Side-chain variants of a nanobody modelled against a DUF370 protein

The starting design is a 117-residue nanobody that sets all three binding loops against a DUF370 domain-containing protein from Heyndrickxia.

Target sequence: MYLHVGEDVMVRADEIIAIIDKGSVNQSVIMQEFFQSKKKGMINLSKGKFKSLVITDHQHYLSPLSSSTLLKRLN

Starting design: QLQLVESGGGLVQAGGSMRLSCAASGFNEDDIMGWHRQAPGKQRELVAKIWYGLTDYDDSVKGRFTISRDNTKNTVYLQMNSLKVEDTAVYYCAADVITYVGDTDYWGQGTQVTVSS

This is the structural model for those sequences.
């Protein structure tokens, strides 16, 4: 099962580790680790107004869709 | 068009303060903004960076320098206090733009900061 996370990008639902709302970004260890080191890549799908962060094993996404929207689509 | 233009550099006495400005046309809060510096004969080094509410500083400037961002003016600032002769360098505004197809780095032309003893 694939989840549309913005633009034309589909992510396998079973690869998703977490979906974090933009309001929690300053409390996110993943955001802080990316900011410090950029070891795992970040793809911005939002064109400047992201609403959520989608975390996978290999790639992270800044999504224009809210965390509640994405979570509803998974279920 | 994406553009970075620094201003505010100049000559300052040790112990003094100075604020650098970077007009960051076309950039937004999704972009990692920062200041780098290059002293004569040295490699360019990160001074400070900001992304949303997160900031990070080189250890040599912690407690003396403050990076900030005004998204309504598309401007990034570096407030430099308690300046030392060792802070003498060309200061560059930088942006790391995270896009759908990857990351792209942008650089300003630089502004000279000279700290006299």
């Amino acid at each position: 099962m694939y989840l549309h996370v913005g633009e034309d990008v589909m992510v396998r639902a079973d690869e998703i580790i977490a979906i974090i709302d933009k309001g929690s970004v300053n409390q996110s260890v993943i955001m802080q680790e990316f900011f410090q080191s950029k070891k795992k890549g970040m793809i911005n799908l939002s064109k400047g107004k992201f609403k959520s962060l989608v975390i996978t094993d290999h790639q992270h996404y800044l999504s224009p869709l809210s965390s509640s929207t994405l979570l509803k689509r998974l279920n | 068009q994406l553009q970075l233009v620094e201003s505010g550099g100049g000559l300052v006495q040790a112990g003094g303060s100075m604020r650098l400005s970077c007009a960051a046309s076309g950039f937004n809060e999704d972009d990692i903004m920062g200041w780098h510096r290059q002293a004569p004969g040295k490699q360019r080094e990160l001074v400070a960076k900001i992304w949303y509410g997160l900031t990070d500083y080189d250890d040599s400037v912690k407690g003396r320098f403050t990076i900030s961002r005004d998204n309504t003016k598309n401007t990034v600032y570096l407030q430099m206090n308690s300046l030392k002769v060792e802070d003498t360098a060309v200061y560059y505004c930088a942006a790391d733009v995270i896009t759908y197809v990857g990351d792209t780095d942008y650089w300003g032309q630089g502004t000279q900061v000279t700290v006299s003893s």

CDR1 lies near target Lys22 and Asn44, CDR2 covers the helical target residues Met31 and Phe35, and CDR3 follows the loop around target Asn44. Numbering is sequential along each chain, and all mutations are in the binder. Every structure and effect reported here is computed, not measured.

The first design changes Tyr100 to Ile in CDR3, where the tyrosine touches target Val9 and Leu45 and pairs its backbone with target Asn44. The mutation makes predicted binding much weaker. No reliable pose emerges, though a short, beta-branched side chain may fit poorly here.

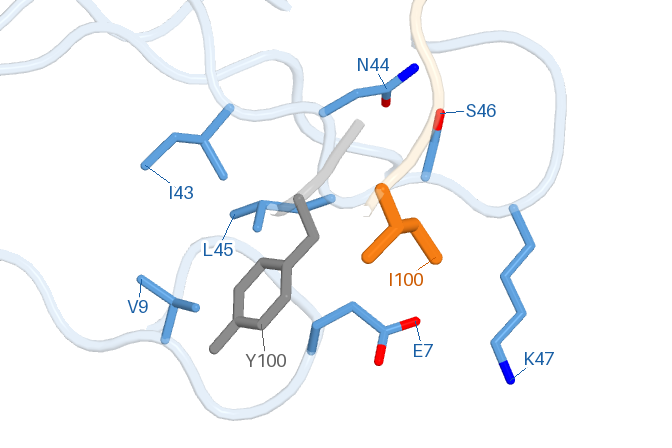
Tyr100 to Ile near target Val9, Asn44 and Leu45, with the old side chain gray, the new one orange and target residues blue. The close-ups each come from a single predicted structure, whose polar contacts are dashed; the text follows the consensus of the predictions, so the two can differ.

The next design combines Asp30 to Tyr in CDR1 with Leu54 to Tyr in CDR2. The aspartate hydrogen-bonds to target Asn44, Ser46 and Gly48, while the leucine rests on target Met31, Gln32 and Phe35. This variant is predicted to perform far worse than the current lead, still the starting design. Its placement is uncertain, and neither mutation can be blamed individually.

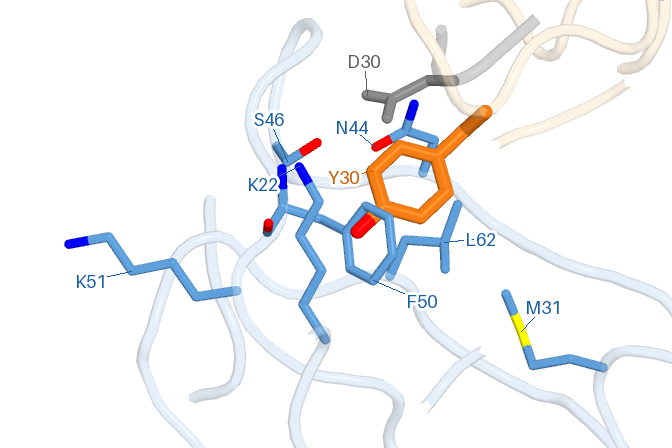
Asp30 to Tyr, overlaid on the earlier pose, near target Asn44 and Ser46.

Asp56 to Ser shortens a CDR2 residue that leans on target Phe35. Computed binding strength seems lower than for the current lead. The model settles on no clear arrangement, but serine may offer the phenyl ring too little surface.

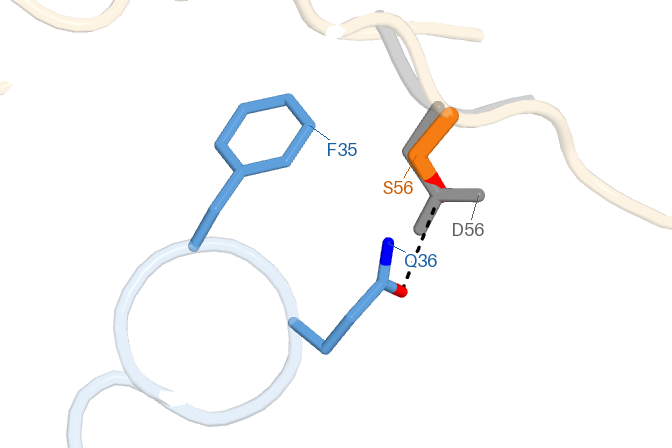
Asp56 to Ser beside target Phe35 and Gln36.

Asp56 to Tyr puts a ring at that same contact with target Phe35. Predicted binding improves, and this design becomes the current lead. Tyr56 lies against target Phe35 and Gln36, so broader coverage of the helix probably helps. Binder Trp51 also gains target Val25 and Phe50, although binder Glu29 loses its salt bridge to target Lys22.

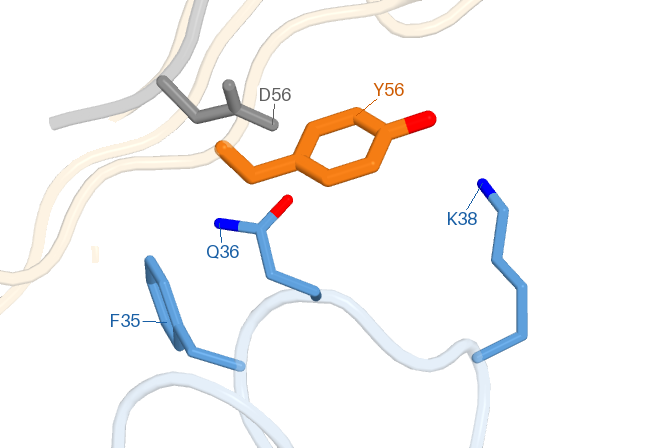
Asp56 to Tyr beside target Phe35, Gln36 and Lys38.

With Tyr56 carried forward, Ile98 to Tyr alters a CDR3 residue that contacts target Met42 and Asn44. The mutation leaves the modelled hold on the target much looser. There is no dependable pose to inspect; the ring may be too bulky beside this loop.

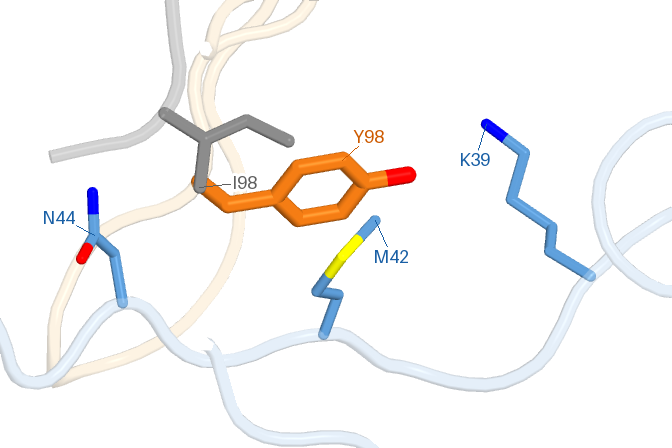
Ile98 to Tyr near target Lys39, Met42 and Asn44.

Lys49 to Leu removes the charge from a CDR2 side chain lying along target Phe35. It makes predicted binding much weaker. The geometry is unresolved, but leucine may lack the reach or polar tip that suits this position.

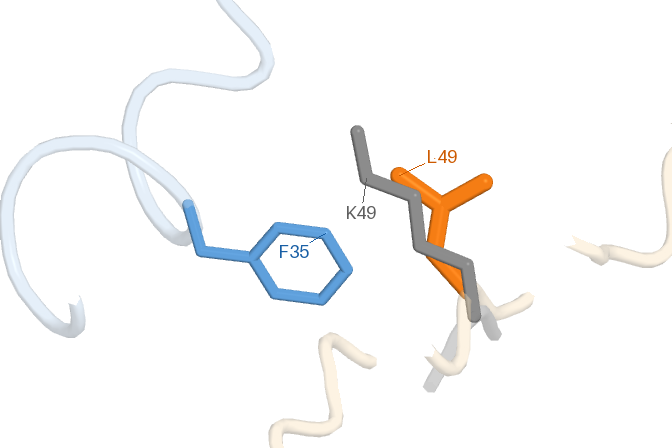
Binder Lys49 to Leu beside target Phe35.

Another design pairs Trp51 to Phe with Leu54 to Asn, both in CDR2. The tryptophan spans a hydrophobic patch including target Met31, Phe35, Met42 and Leu53, and the leucine covers target Val25, Asn26, Met31, Gln32 and Phe35. The variant is predicted to perform worse than the current lead. Phe51 keeps target Val25 and Phe35 but leaves most of the patch, while Asn54 hydrogen-bonds to target Gln32, Glu33 and Gln36. These polar contacts apparently cannot repay the pair's lost hydrophobic burial.

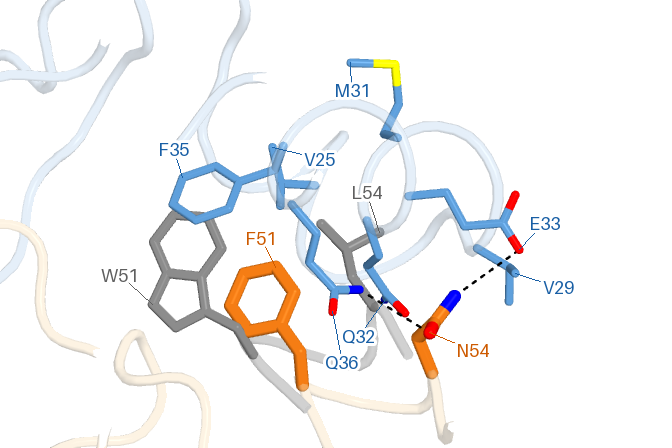
Trp51 to Phe and Leu54 to Asn among target Met31, Gln32, Glu33 and Phe35.

Tyr52 to Trp enlarges a CDR2 ring that hydrogen-bonds to target Lys22 and touches target Phe50. Computed binding strength seems about level with the current lead, which keeps its tyrosine. Trp52 touches both neighbours without the hydrogen bond, suggesting that the bond contributes little.

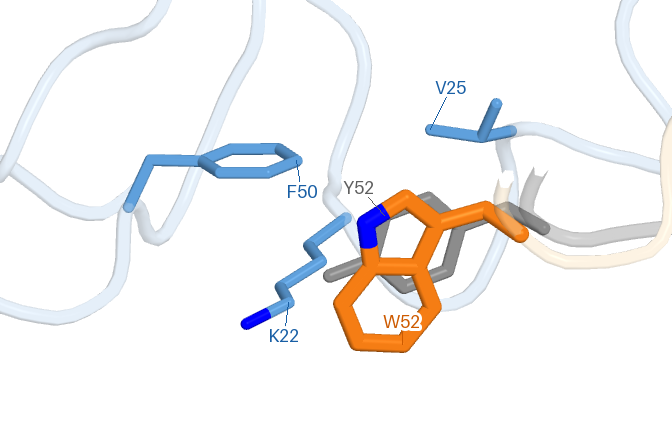
Tyr52 to Trp near target Lys22, Val25 and Phe50.

Ile32 to Met in CDR1 comes together with Leu54 to Gln. Both original residues touch target Phe35, and the leucine extends across to target Val25. Relative to the current lead, predicted binding deteriorates sharply. Without a trustworthy pose, the contacts cannot explain the loss.

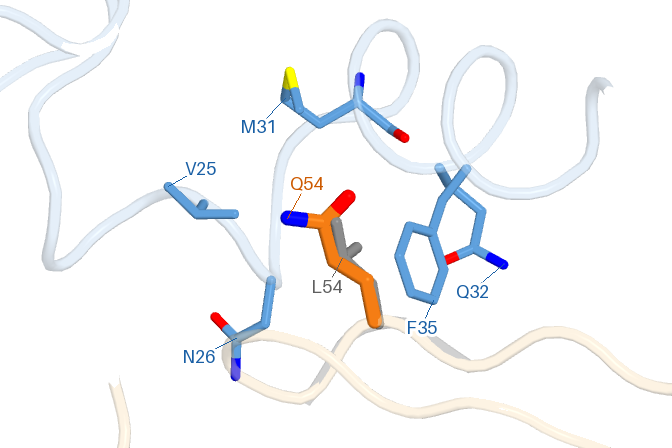
Leu54 to Gln from the double mutant, overlaid on the earlier pose, near target Met31 and Phe35.

Leu54 to Gln alone alters the same contacts, from target Val25 to Phe35, with binder Ile32 in place. It leaves the modelled hold much looser, again with uncertain placement. Glutamine therefore suffices for a large loss, plausibly because burying an amide against a largely nonpolar surface is costly. The effect of Ile32 to Met remains unknown.

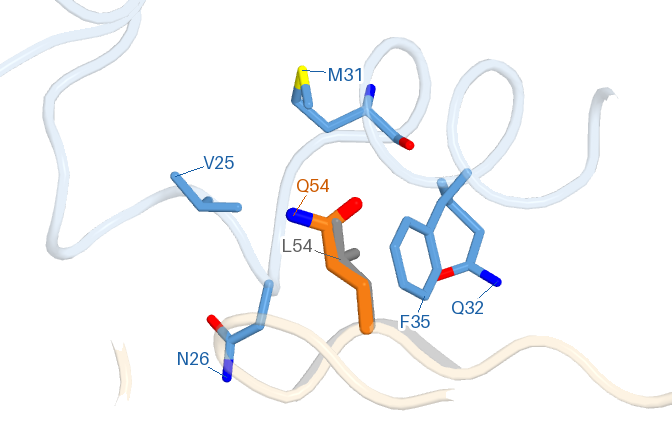
Leu54 to Gln, overlaid on the earlier pose, near target Val25, Met31 and Phe35.

Tyr52 to Leu replaces the ring that meets target Lys22 and Phe50 with an aliphatic group. This makes predicted binding stronger, and the design becomes the current lead. Leu52 rests on target Val25 instead, while binder Trp51 gives up target Val25 and Phe50. A compact hydrophobic group probably fits the valine well. Binder Lys49 also gains a hydrogen bond to the backbone of target Phe35, but that bond appears with Trp52 too, without evident benefit.

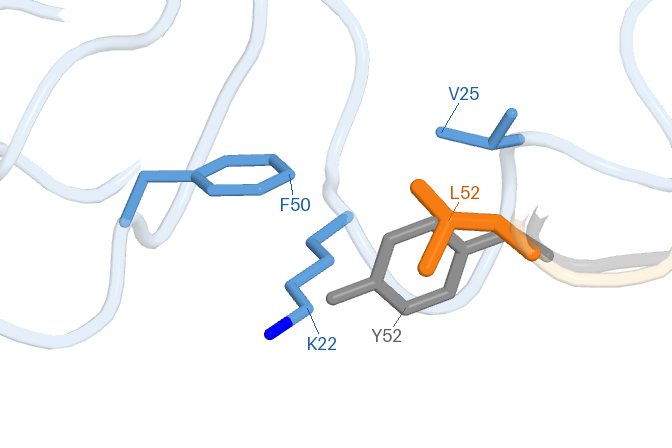
Tyr52 to Leu near target Lys22, Val25 and Phe50.

On this background, Lys49 to Met is paired with Gly102 to Val in CDR3. The lysine touches target Phe35 and bonds to its backbone, while the glycine only grazes target Met42 and Ile43. The variant is predicted to perform worse than the current lead. Met49 contacts target Phe35 and Lys38 without the hydrogen bond, Val102 finds no lasting partner, and binder Thr99 loses its backbone pairing with target Asn44. Either lost bond could contribute.

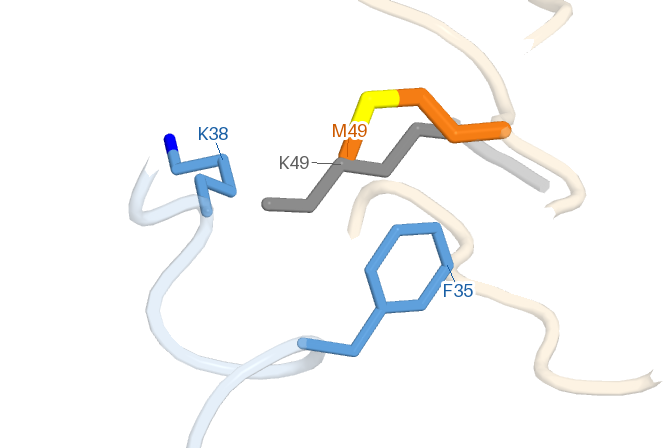
Binder Lys49 to Met beside target Phe35 and Lys38.

Tyr100 to Arg and Asp103 to Glu both alter CDR3. The tyrosine now touches target Glu7 and Leu45, and the aspartate touches target Lys40. Computed binding strength seems higher than for the current lead, and both mutations are carried forward. Arg100 forms a salt bridge with target Asp8 while keeping the backbone bond to target Asn44. Glu103 adds hydrogen bonds to the backbone of target Gly41 and Met42. Charge pairing and longer reach are both plausible causes, but their shares cannot be separated.

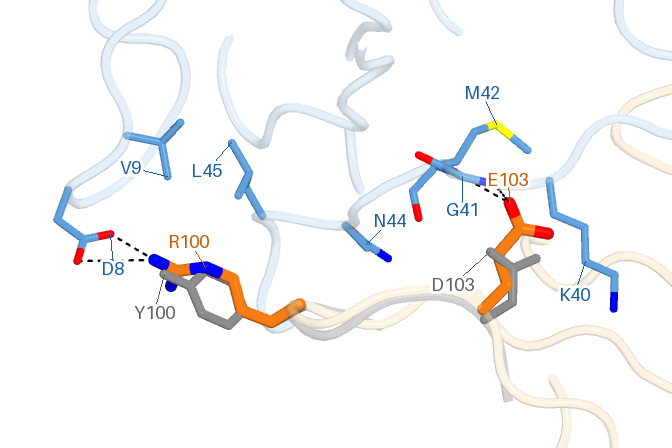
Tyr100 to Arg and Asp103 to Glu near target Asp8, Lys40, Gly41 and Met42.

Lys49 to Tyr is combined with Thr99 to Val in CDR3. The original residues hydrogen-bond to the backbones of target Phe35 and Asn44, respectively. The pair leaves the modelled hold much looser. Tyr49 bonds to the backbone of target Phe35 and Lys38, but Val99 scarcely reaches target Asn44, and binder Asp96 loses its salt bridge to target Lys40. A displaced CDR3 may outweigh the added bond, and either mutation could be responsible.

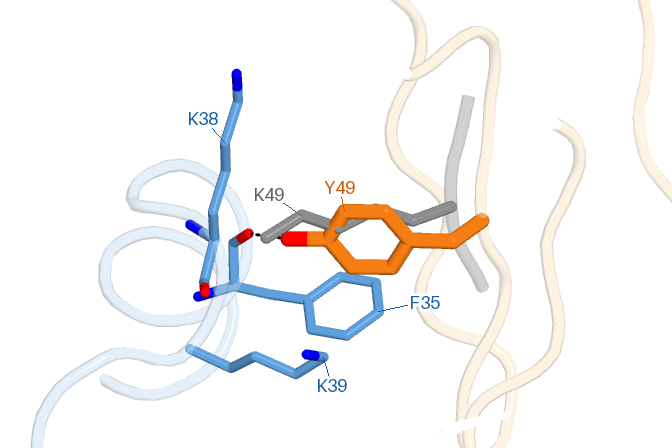
Binder Lys49 to Tyr near target Phe35, Lys38 and Lys39.

Leu54 to Ser shrinks the side chain covering target Val25, Asn26, Met31, Gln32 and Phe35. It makes predicted binding much weaker. Ser54 retains only target Phe35, and binder Arg100 loses its backbone bond to target Asn44. Serine is probably too small and polar to fill this site.

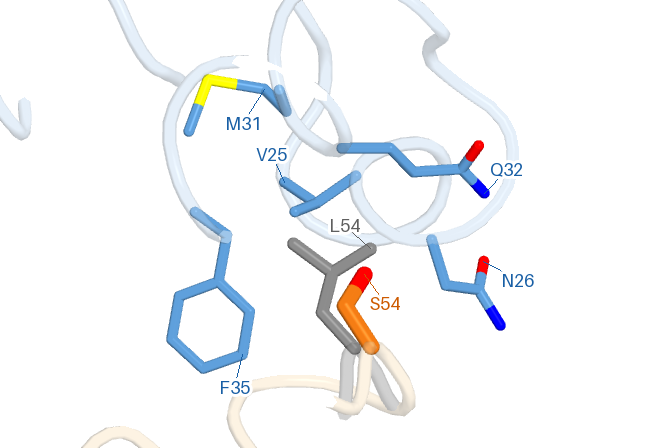
Leu54 to Ser among target Val25, Met31, Gln32 and Phe35.

Leu54 to Phe places a ring on that same helical surface, while the accompanying Asp105 to Ala changes a CDR3 residue salt-bridged to target Lys40. The variant is predicted to perform far worse than the current lead. Phe54 keeps the leucine's neighbours, but Ala105 makes no stable contact, and binder Glu103 loses its bonds to target Gly41 and Met42. This points toward the missing carboxylate, although crowding by phenylalanine cannot be excluded.

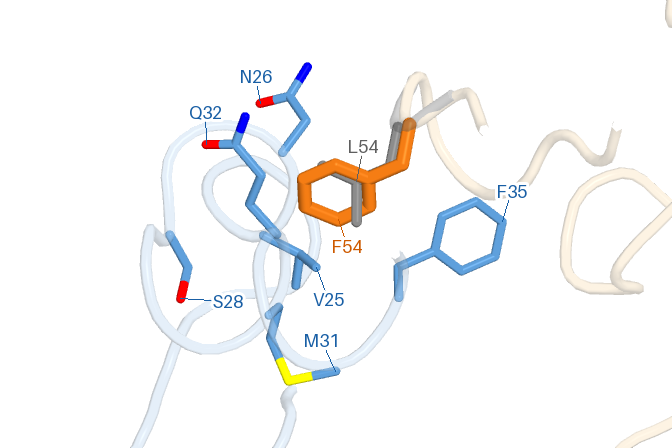
Leu54 to Phe among target Val25, Asn26, Met31 and Phe35.

The best design overall carries Tyr52 to Leu, Asp56 to Tyr, Tyr100 to Arg and Asp103 to Glu. It is predicted to bind far better than the start, and its interface is modelled with confidence.

Final design: QLQLVESGGGLVQAGGSMRLSCAASGFNEDDIMGWHRQAPGKQRELVAKIWLGLTYYDDSVKGRFTISRDNTKNTVYLQMNSLKVEDTAVYYCAADVITRVGETDYWGQGTQVTVSS

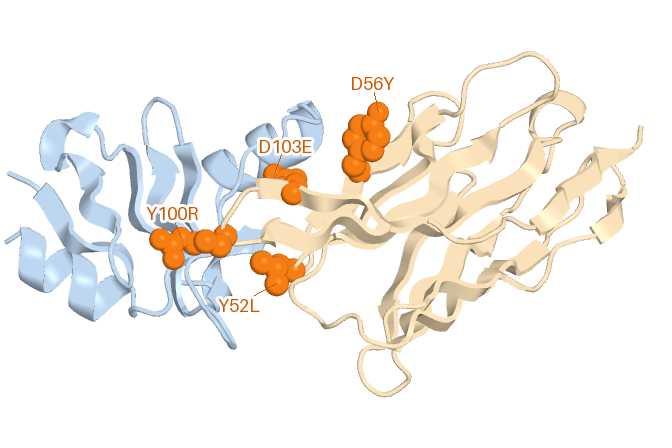
The final complex, with the target pale blue, the binder pale orange and side chains that differ from the start as orange spheres.

Over the helical surface around target Val25, Met31 and Phe35, the predictions favor closely fitted hydrophobic side chains: leucines at binder positions 52 and 54, a tyrosine ring at 56 and probably the large ring of Trp51. Beside them, binder Lys49 supplies a long chain with a hydrogen-bonding tip.

Along the target's loops, they favor an aliphatic Ile98 in the binder, backbone pairing from positions 99 and 100 to target Asn44, and complementary charges. Binder Arg100 meets target Asp8, binder Asp96 and Asp105 meet target Lys40, and binder Glu103 reaches the neighbouring backbone, with the benefit of Arg100 and Glu103 seen only as a pair. The predictions disfavor polar residues at binder position 54, serine at 56, leucine at 49, tyrosine at 98, isoleucine at 100, and combinations that strip CDR3 of its bonds to the target.